A nanobody against phosphoribosylpyrophosphate synthetase from Pricia antarctica

The target was this sequence from the enzyme, possibly a single domain of it: MEDEYAKHELEFIKEYKEKGFTDNFRIVKGKLISSETSQEFEPTDLMIMGENRFEGMSNPSDLSILYAIKAPDGLKGTLLMAYGPNADISQHEFIEQIPEADQADRVDEPL

The starting nanobody was: DVQLVESGGGLVQPGGSLRLSCAASESSISNYRIAWYRQGPGEQRELVAVIEPGGATVYADSVKGRFTISRDNAKNMVYLLMSNLRPEDTAVYYCNRRANAPWGQGTQVTVSS

Predicted starting complex, target first:
């Protein structure tokens, strides 16, 4: 078992928060929604600035991905997505349309 | 950067099986999420299945229990095993790294008597 691959969700969230990614995003009916402002965004408004894979808090065999996302007007936050038999594929469909930042601009580090 | 080529489609009877292949020729895909999409006649392209580098998967409800996405990193391949095929599975199937990456030609699957 490699501990660098088992980082907890909270550690990644804390690291992104320190970098200004403090909003909590969610996907509802094909829009990304800011929890802080209630603004809605299309995938093309957004940029993925980082992503991290980790085991789920409740079930270590589940995979989750935490995305660091930049939205217009300086809004930055995170989005948590889960894999597994009950995962909502429409959320994955949304995220696959979001452009990724160039490596020089990303805020995540390769493991 | 990564070029992906789909293959393995064909004409099959209802209830039959096919295995589609997604091959990368220029770069390793072992560190990439790969997904299968399909587009039926007159329909929008839809996500069918996703596999992460570590093997975690997600499926559309319409194919759960019938389709299996898998990867063989040693061969630089991703597969879609389709079982118990139905006429509504008729579509061009595509694999891609991301929806905003260039699409290949796809591979046609036709399920008909």
């Amino acid at each position: 078992m490699e501990d660098e691959y088992a980082k907890h969700e909270l550690e990644f969230i804390k690291e992104y928060k320190e970098k200004g990614f403090t909003d909590n995003f969610r996907i509802v009916k094909g829009k990304l929604i800011s929890s802080e402002t209630s603004q809605e965004f299309e995938p093309t408004d957004l940029m993925i600035m980082g992503e991290n894979r980790f085991e789920g808090m409740s079930n270590p065999s589940d995979l989750s991905i935490l995305y660091a996302i930049k939205a217009p007007d300086g809004l930055k936050g995170t989005l948590l997505m889960a894999y597994g038999p009950n995962a909502d594929i429409s959320q994955h469909e949304f995220i696959e349309q979001i452009p990724e930042a160039d490596q020089a601009d990303r805020v995540d580090e390769p493991l | 950067d990564v070029q992906l080529v789909e293959s393995g489609g064909g004409l099959v009877q209802p209830g039959g099986s096919l295995r589609l292949s997604c091959a990368a020729s220029e770069s390793s895909i072992s560190n990439y999420r790969i997904a299968w999409y399909r587009q039926g006649p007159g329909e929008q392209r839809e996500l069918v299945a996703v596999i992460e580098p570590g093997g975690a998967t997600v499926y559309a409800d319409s194919v759960k229990g019938r389709f299996t996405i898998s990867r063989d990193n040693a061969k630089n391949m991703v597969y879609l095993l389709m079982s118990n095929l139905r006429p509504e599975d008729t579509a061009v199937y595509y694999c891609n790294r991301r929806a905003n990456a260039p699409w290949g030609q796809g591979t046609q699957v036709t399920v008909s008597s």

Residues are numbered straight along each chain, without an antibody numbering scheme. All structures and binding outcomes here were computed, and none was measured.

The site on the target combined a helical stretch carrying I89, H92, E93 and E96, strand residues R53, L63, I65 and Y67, and loops bearing Y83, E100 and L111. At the start, the nanobody's CDR2 lay across the target's L63 and Y83, its framework and CDR3 met the helix, and R33 of CDR1 hydrogen-bonded to the target's Y67. Replacements were all in the nanobody, and each mutant was built on and compared with the best design so far, the current lead.

The first mutant, A56G in CDR2, was predicted to bind about as well as the start. Alanine had rested against the target's L63 and Y83, whereas glycine only grazed them, so that methyl group seemed dispensable here. The starting design remained the lead.

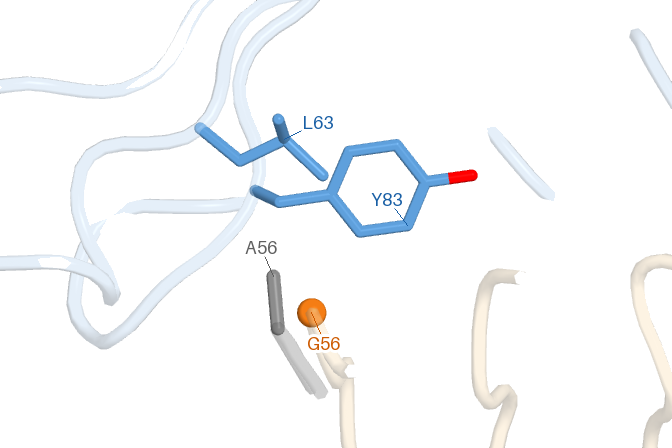
A56G near the target's L63 and Y83, with the old side chain gray, the new one orange and target residues blue, as in all close-ups. In every panel, a dashed line is a polar contact in that particular model; the discussion ignores those that don't recur across predictions.

Next came V50I, E52D and T57N together in CDR2, and the prediction was for better binding. The larger I50 reached the target's H92. D52 kept glutamate's salt bridge to the target's R53 and its packing with L63 and Y83, while the hydrogen bond to Y83 passed to the nanobody's R33. N57 gained a backbone-to-backbone hydrogen bond with the target's G84. No single replacement could be credited, and all three went forward in the new lead.

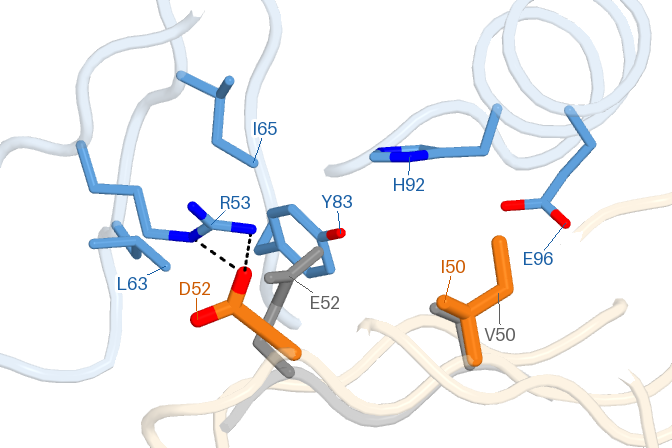
E52D and V50I among the target's R53, L63, Y83, H92 and E96.

R98F, in CDR3, was predicted to bind far worse, and could not be placed reliably on the target. In this lead's model the arginine only brushed the target's E96, P99 and E100, which hardly explained so large a loss. In the starting model, though, it had formed a salt bridge with E100, something phenylalanine cannot do.

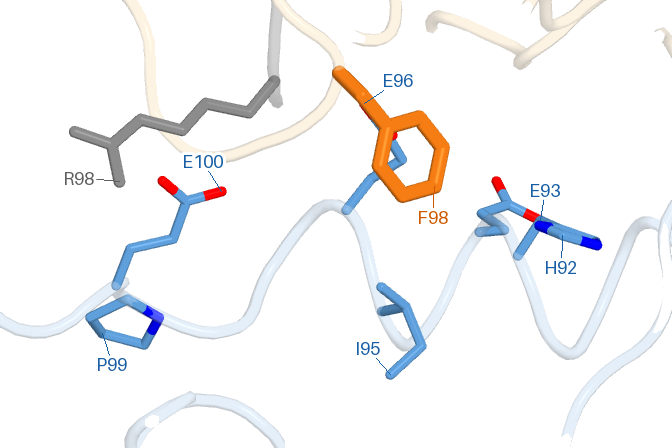
R98F laid onto the earlier design's pose, near the target's I95, E96, P99 and E100.

With D52I, predicted binding also fell far below the current lead, and no dependable complex emerged. Aspartate had paired with the target's R53 beside L63 and Y83. Isoleucine offers neither charge nor hydrogen bonding, and probably suited this partly polar spot poorly.

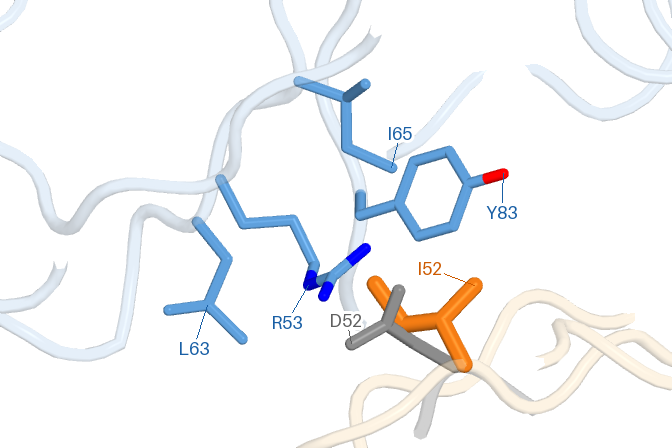
D52I beside the target's R53, L63, I65 and Y83.

A mutant combining N31I in CDR1 with V58W and Y59L in CDR2 was predicted to bind much worse, with its position on the target uncertain. N31 had touched the target's L111, V58 had nestled among Y83, A87, I89 and H92, and Y59 had skimmed I89. Tryptophan may have been too bulky for valine's niche, but the three effects could not be separated.

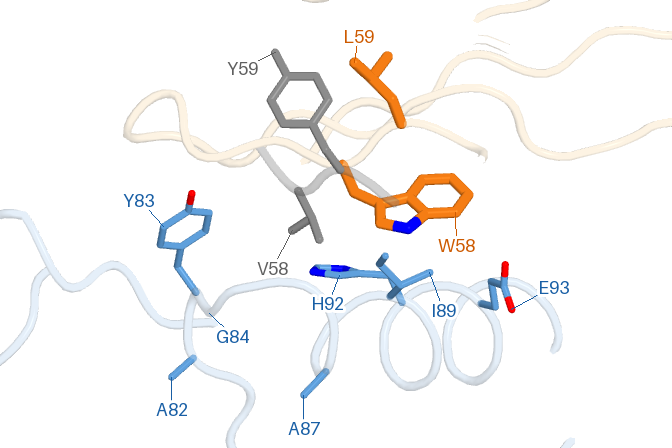
V58W and Y59L by the target's Y83, A87, I89 and H92.

D52Y left predicted binding essentially unchanged. Tyrosine gave up the salt bridge but still lay against the target's R53 and Y83, reached I65 and hydrogen-bonded to H92. The nanobody's R33 traded its bond to Y83 for salt bridges with the target's E51 and E100, while A56 left the target's L63 and N57 lost its bond to G84. Gains and losses apparently cancelled, and the lead kept D52.

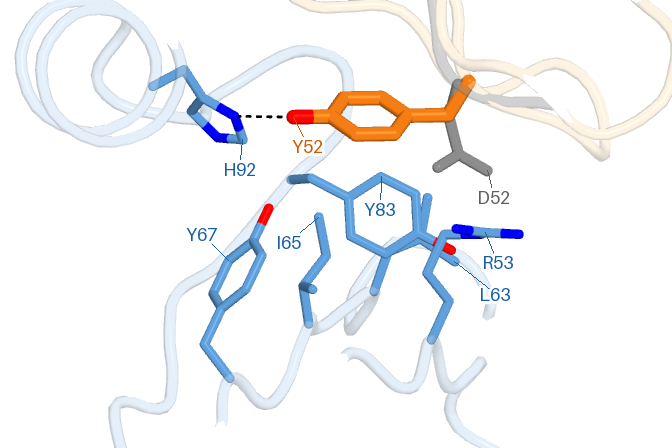
D52Y among the target's R53, L63, I65, Y83 and H92.

The combination of I50V, N57T and V58I was predicted to bind worse. Restoring valine at 50 lost the contact with the target's H92, and restoring threonine at 57 lost the backbone bond to G84. R33 also let go of the target's Y83. I58 touched the same residues as valine had, so it offered no obvious compensation, and the mutant was set aside.

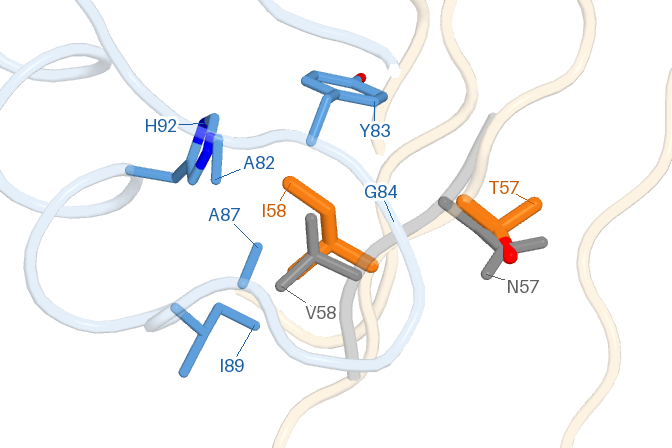
V58I and N57T near the target's Y83, G84, A87, I89 and H92.

For R33K in CDR1, the prediction was about level with the current lead. Lysine preserved the hydrogen bond to the target's Y67 and the salt bridge to E96, although the bond to Y83 disappeared and the nanobody's P53 came away from the target's R53. A long, positive side chain seemed to supply most of what was needed. The lead retained arginine.

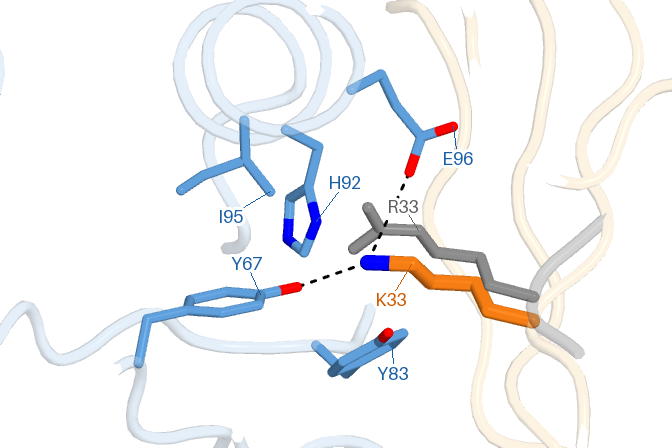
R33K facing the target's Y67, Y83, H92 and E96.

Y59F, which removed a hydroxyl group from CDR2, was predicted to bind better and became the current lead. Either ring made only glancing contact with the target's I89. The new feature was a hydrogen bond from the nanobody's framework K64 to the backbone of the target's P85, so the benefit may have been indirect.

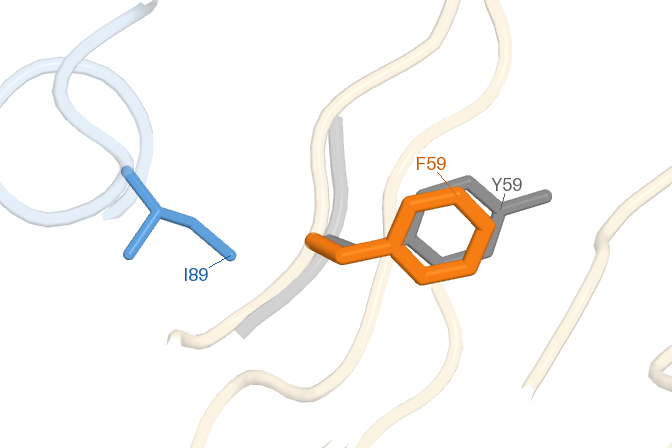
Y59F next to the target's I89.

N57T and V58I, this time with A99R in CDR3, gave a mutant predicted to bind worse. R99 formed a salt bridge with the target's E96, but lost alanine's backbone hydrogen bond to that residue and its packing with Q97. I58 added contact with the target's Y83, while T57 again lacked the bond to G84. The nanobody's R33, I50 and D52 also lost interactions with the target's H92, E96 and R53, respectively. Both mutants carrying N57T with V58I had now fallen short, though neither isolated a cause.

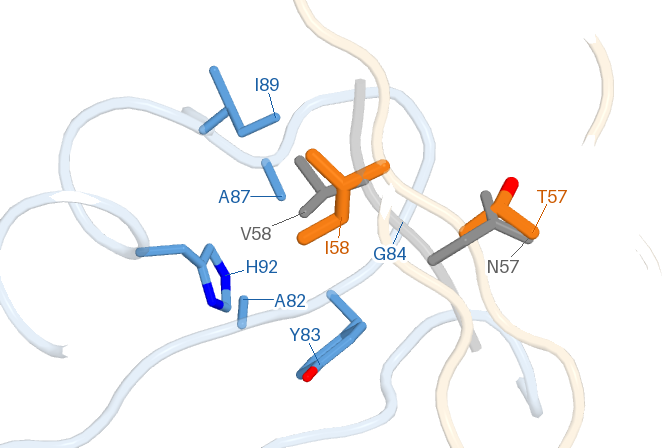
V58I and N57T beside the target's Y83, G84, A87, I89 and H92.

G54L in CDR2 improved predicted binding. Glycine had made no consistent contact, whereas leucine settled against the target's R53 and L63, and the neighbouring nanobody residue P53 gained contact with the target's L111. Leucine probably covered exposed nonpolar surface, including the hydrocarbon stem of the arginine. This mutant took over as the lead.

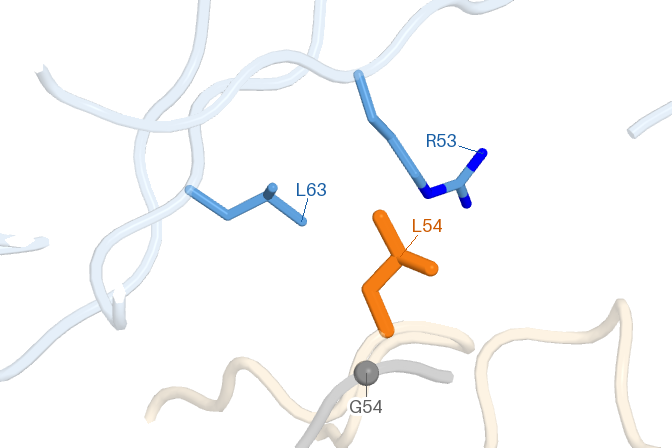
G54L with the target's R53 and L63.

D52Y was then tried on this lead, and was predicted to bind far worse. Tyrosine again reached the target's I65 and H92, and R33 again paired with the target's E51 and E100. But position 52 lost R53, L63 and its hydrogen bond to Y83, and the target contacts just gained by L54 and P53 vanished. A replacement that had been neutral was now costly, probably because the large ring disturbed the arrangement on which L54 relied.

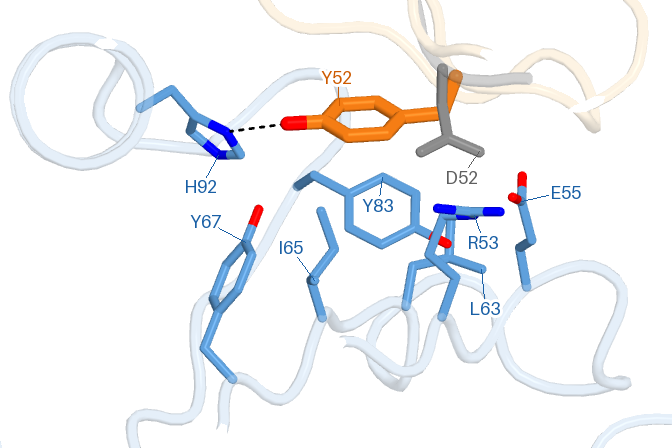
D52Y surrounded by the target's R53, L63, I65, Y83 and H92.

R98I was predicted to bind much worse, and its placement was unreliable. In the current lead, R98 hydrogen-bonded to the backbone of the target's I95 and I98, lay along E96 and formed a salt bridge with E100. Such a cluster of oxygen atoms suits arginine's positive, hydrogen-donating tip, and an isoleucine side chain has nothing comparable to offer.

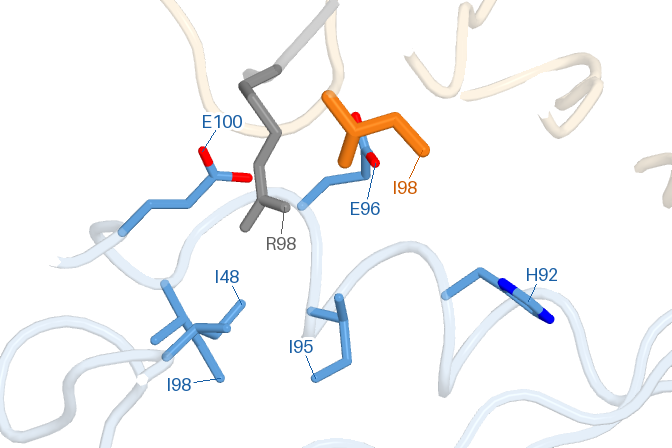
R98I laid onto the earlier design's pose, near the target's I95, E96, I98 and E100.

Removing that side chain altogether, with R98G, also brought a large drop in predicted binding. Glycine kept only a faint touch on the target's E96. The nanobody's R97 lost its salt bridge to E100, A99 its packing with E96, and D52 its bond to Y83. R33 picked up the target's E51 and E100 but came close to the like-charged R53. R98 thus appeared to steady the interface well beyond its own contacts.

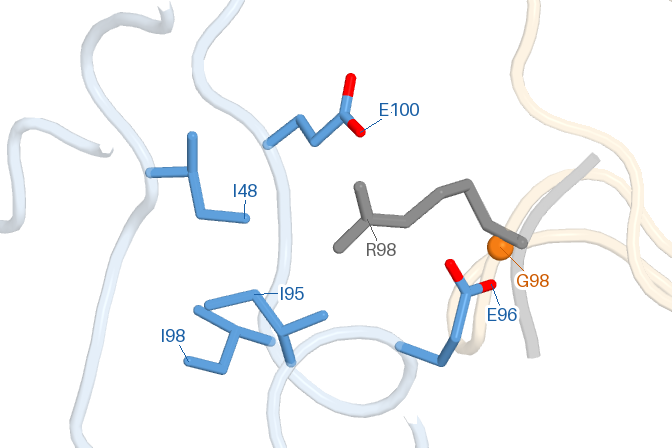
R98G by the target's I95, E96, I98 and E100.

The CDR1 mutant N31G was predicted to bind far worse too. Asparagine's contact with the target's L111 disappeared, as did the contact between the nanobody's L54 and the target's R53. These modest losses explained the size of the drop only in part, and glycine may also have loosened the loop.

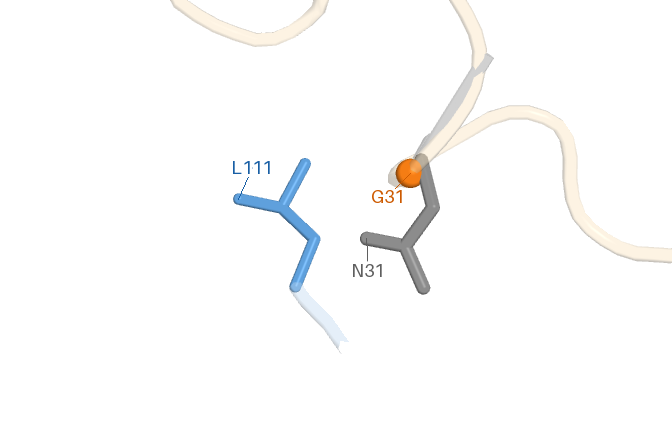
N31G near the target's L111.

For R33V, the expected binding was much worse, and no trustworthy arrangement was found. In this lead, arginine hydrogen-bonded to the target's Y67, Y83 and H92 and paired with E96. Since lysine had been tolerated earlier, valine most likely lacked the necessary reach and charge.

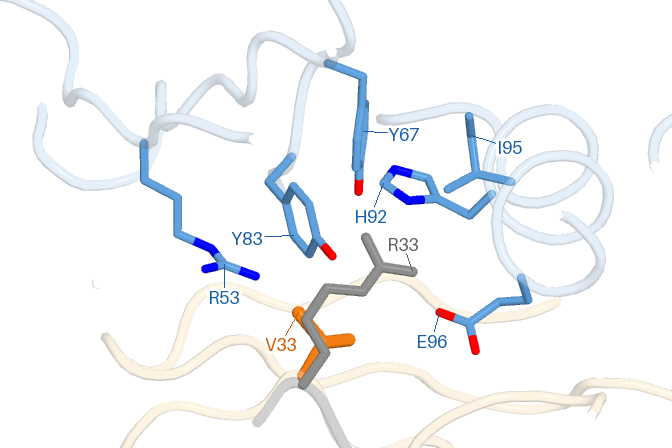
R33V facing the target's Y67, Y83, H92 and E96.

R98P was predicted to bind far worse, likewise without a credible position on the target. Proline could replace neither the hydrogen bonds to the target's backbone nor the salt bridge to E100, and it constrains a loop as well. Aromatic, aliphatic, tiny and rigid substitutes had all fared badly, which pointed to the loss of arginine as the common cause.

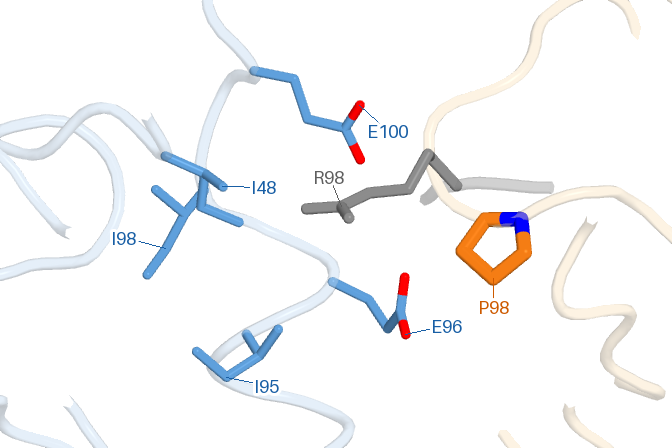
R98P with the target's I95, E96, I98 and E100.

A56G, now made on the lead containing L54, was predicted to bind better and was carried forward. Just as before, it reduced packing with the target's L63 and Y83 to a light touch, so the contacts did not explain the gain. Glycine's backbone freedom may have suited the remodelled CDR2 more than the original loop.

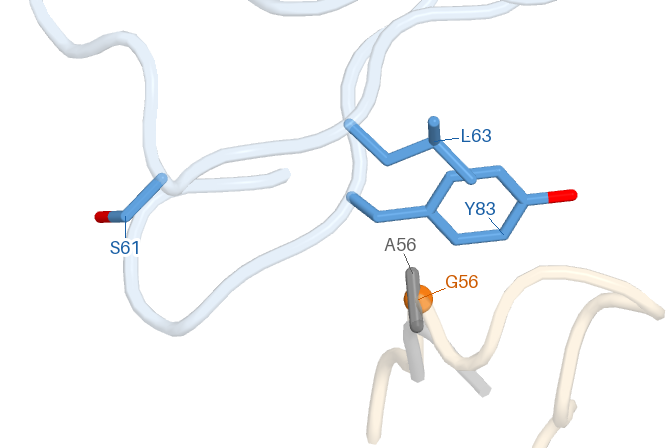
A56G alongside the target's S61, L63 and Y83.

With N31D, predicted binding stayed about the same. Aspartate rested against the target's L111 as asparagine had. Taken with the glycine result, this suggested that having a side chain there mattered more than whether it was neutral or negative. The lead kept N31.

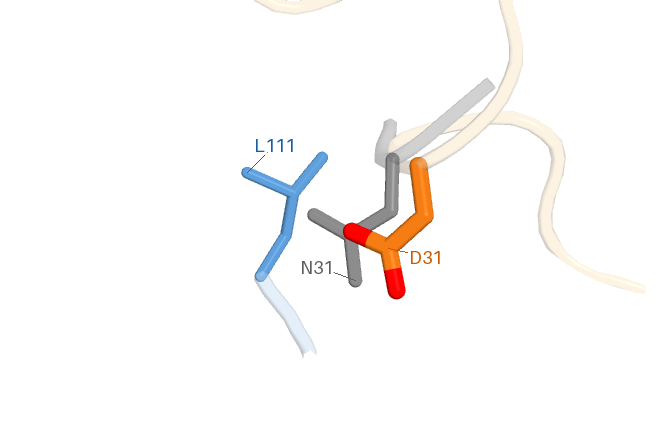
N31D against the target's L111.

The best design overall carried V50I, E52D, G54L, A56G, T57N and Y59F, all in CDR2. It was predicted to bind far better than the start, and its interface was modelled with confidence.

Its sequence was: DVQLVESGGGLVQPGGSLRLSCAASESSISNYRIAWYRQGPGEQRELVAIIDPLGGNVFADSVKGRFTISRDNAKNMVYLLMSNLRPEDTAVYYCNRRANAPWGQGTQVTVSS

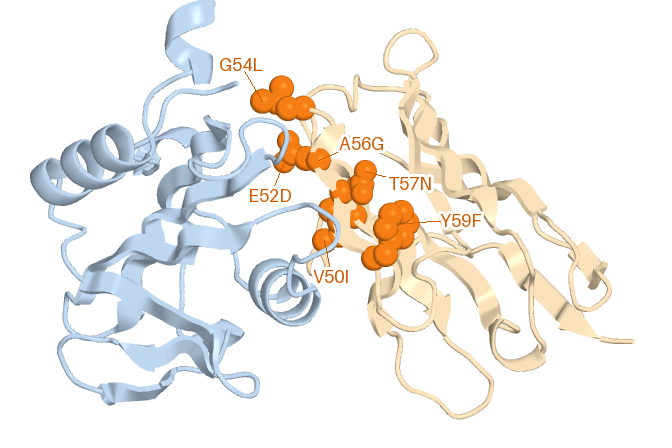
The whole final complex, with the target pale blue, the nanobody pale orange and the side chains that differ from the start as orange spheres.

So what did this target want from a binder? The predictions favored long, positive side chains facing its acidic residues. One was arginine at nanobody position 98, reaching the target's E100 and the backbone of I95 and I98. The other was arginine, or lysine in the one background tested, at 33, meeting the target's Y67 and E96. Opposite the target's R53 they favored aspartate at 52, with leucine at 54 covering R53 and L63, and a small polar side chain at 31 against L111.

The rest of the favored CDR2 had I50 against the target's H92, N57 bonded through its backbone to G84, and V58 among A87, I89 and H92, although these positions were only tested in combinations. Phenylalanine was preferred at 59, and glycine at 56 once the loop around it had changed. The nanobody's Y37, L47 and A99 completed the contact with the target's helix.

The predictions argued against replacing R98, against valine at 33, glycine at 31 or isoleucine at 52, and against tyrosine at 52 once L54 was present. Pairing T57 with I58 also looked unpromising. And because the same replacement could fare differently on different leads, they favored judging each one in the design that would actually carry it.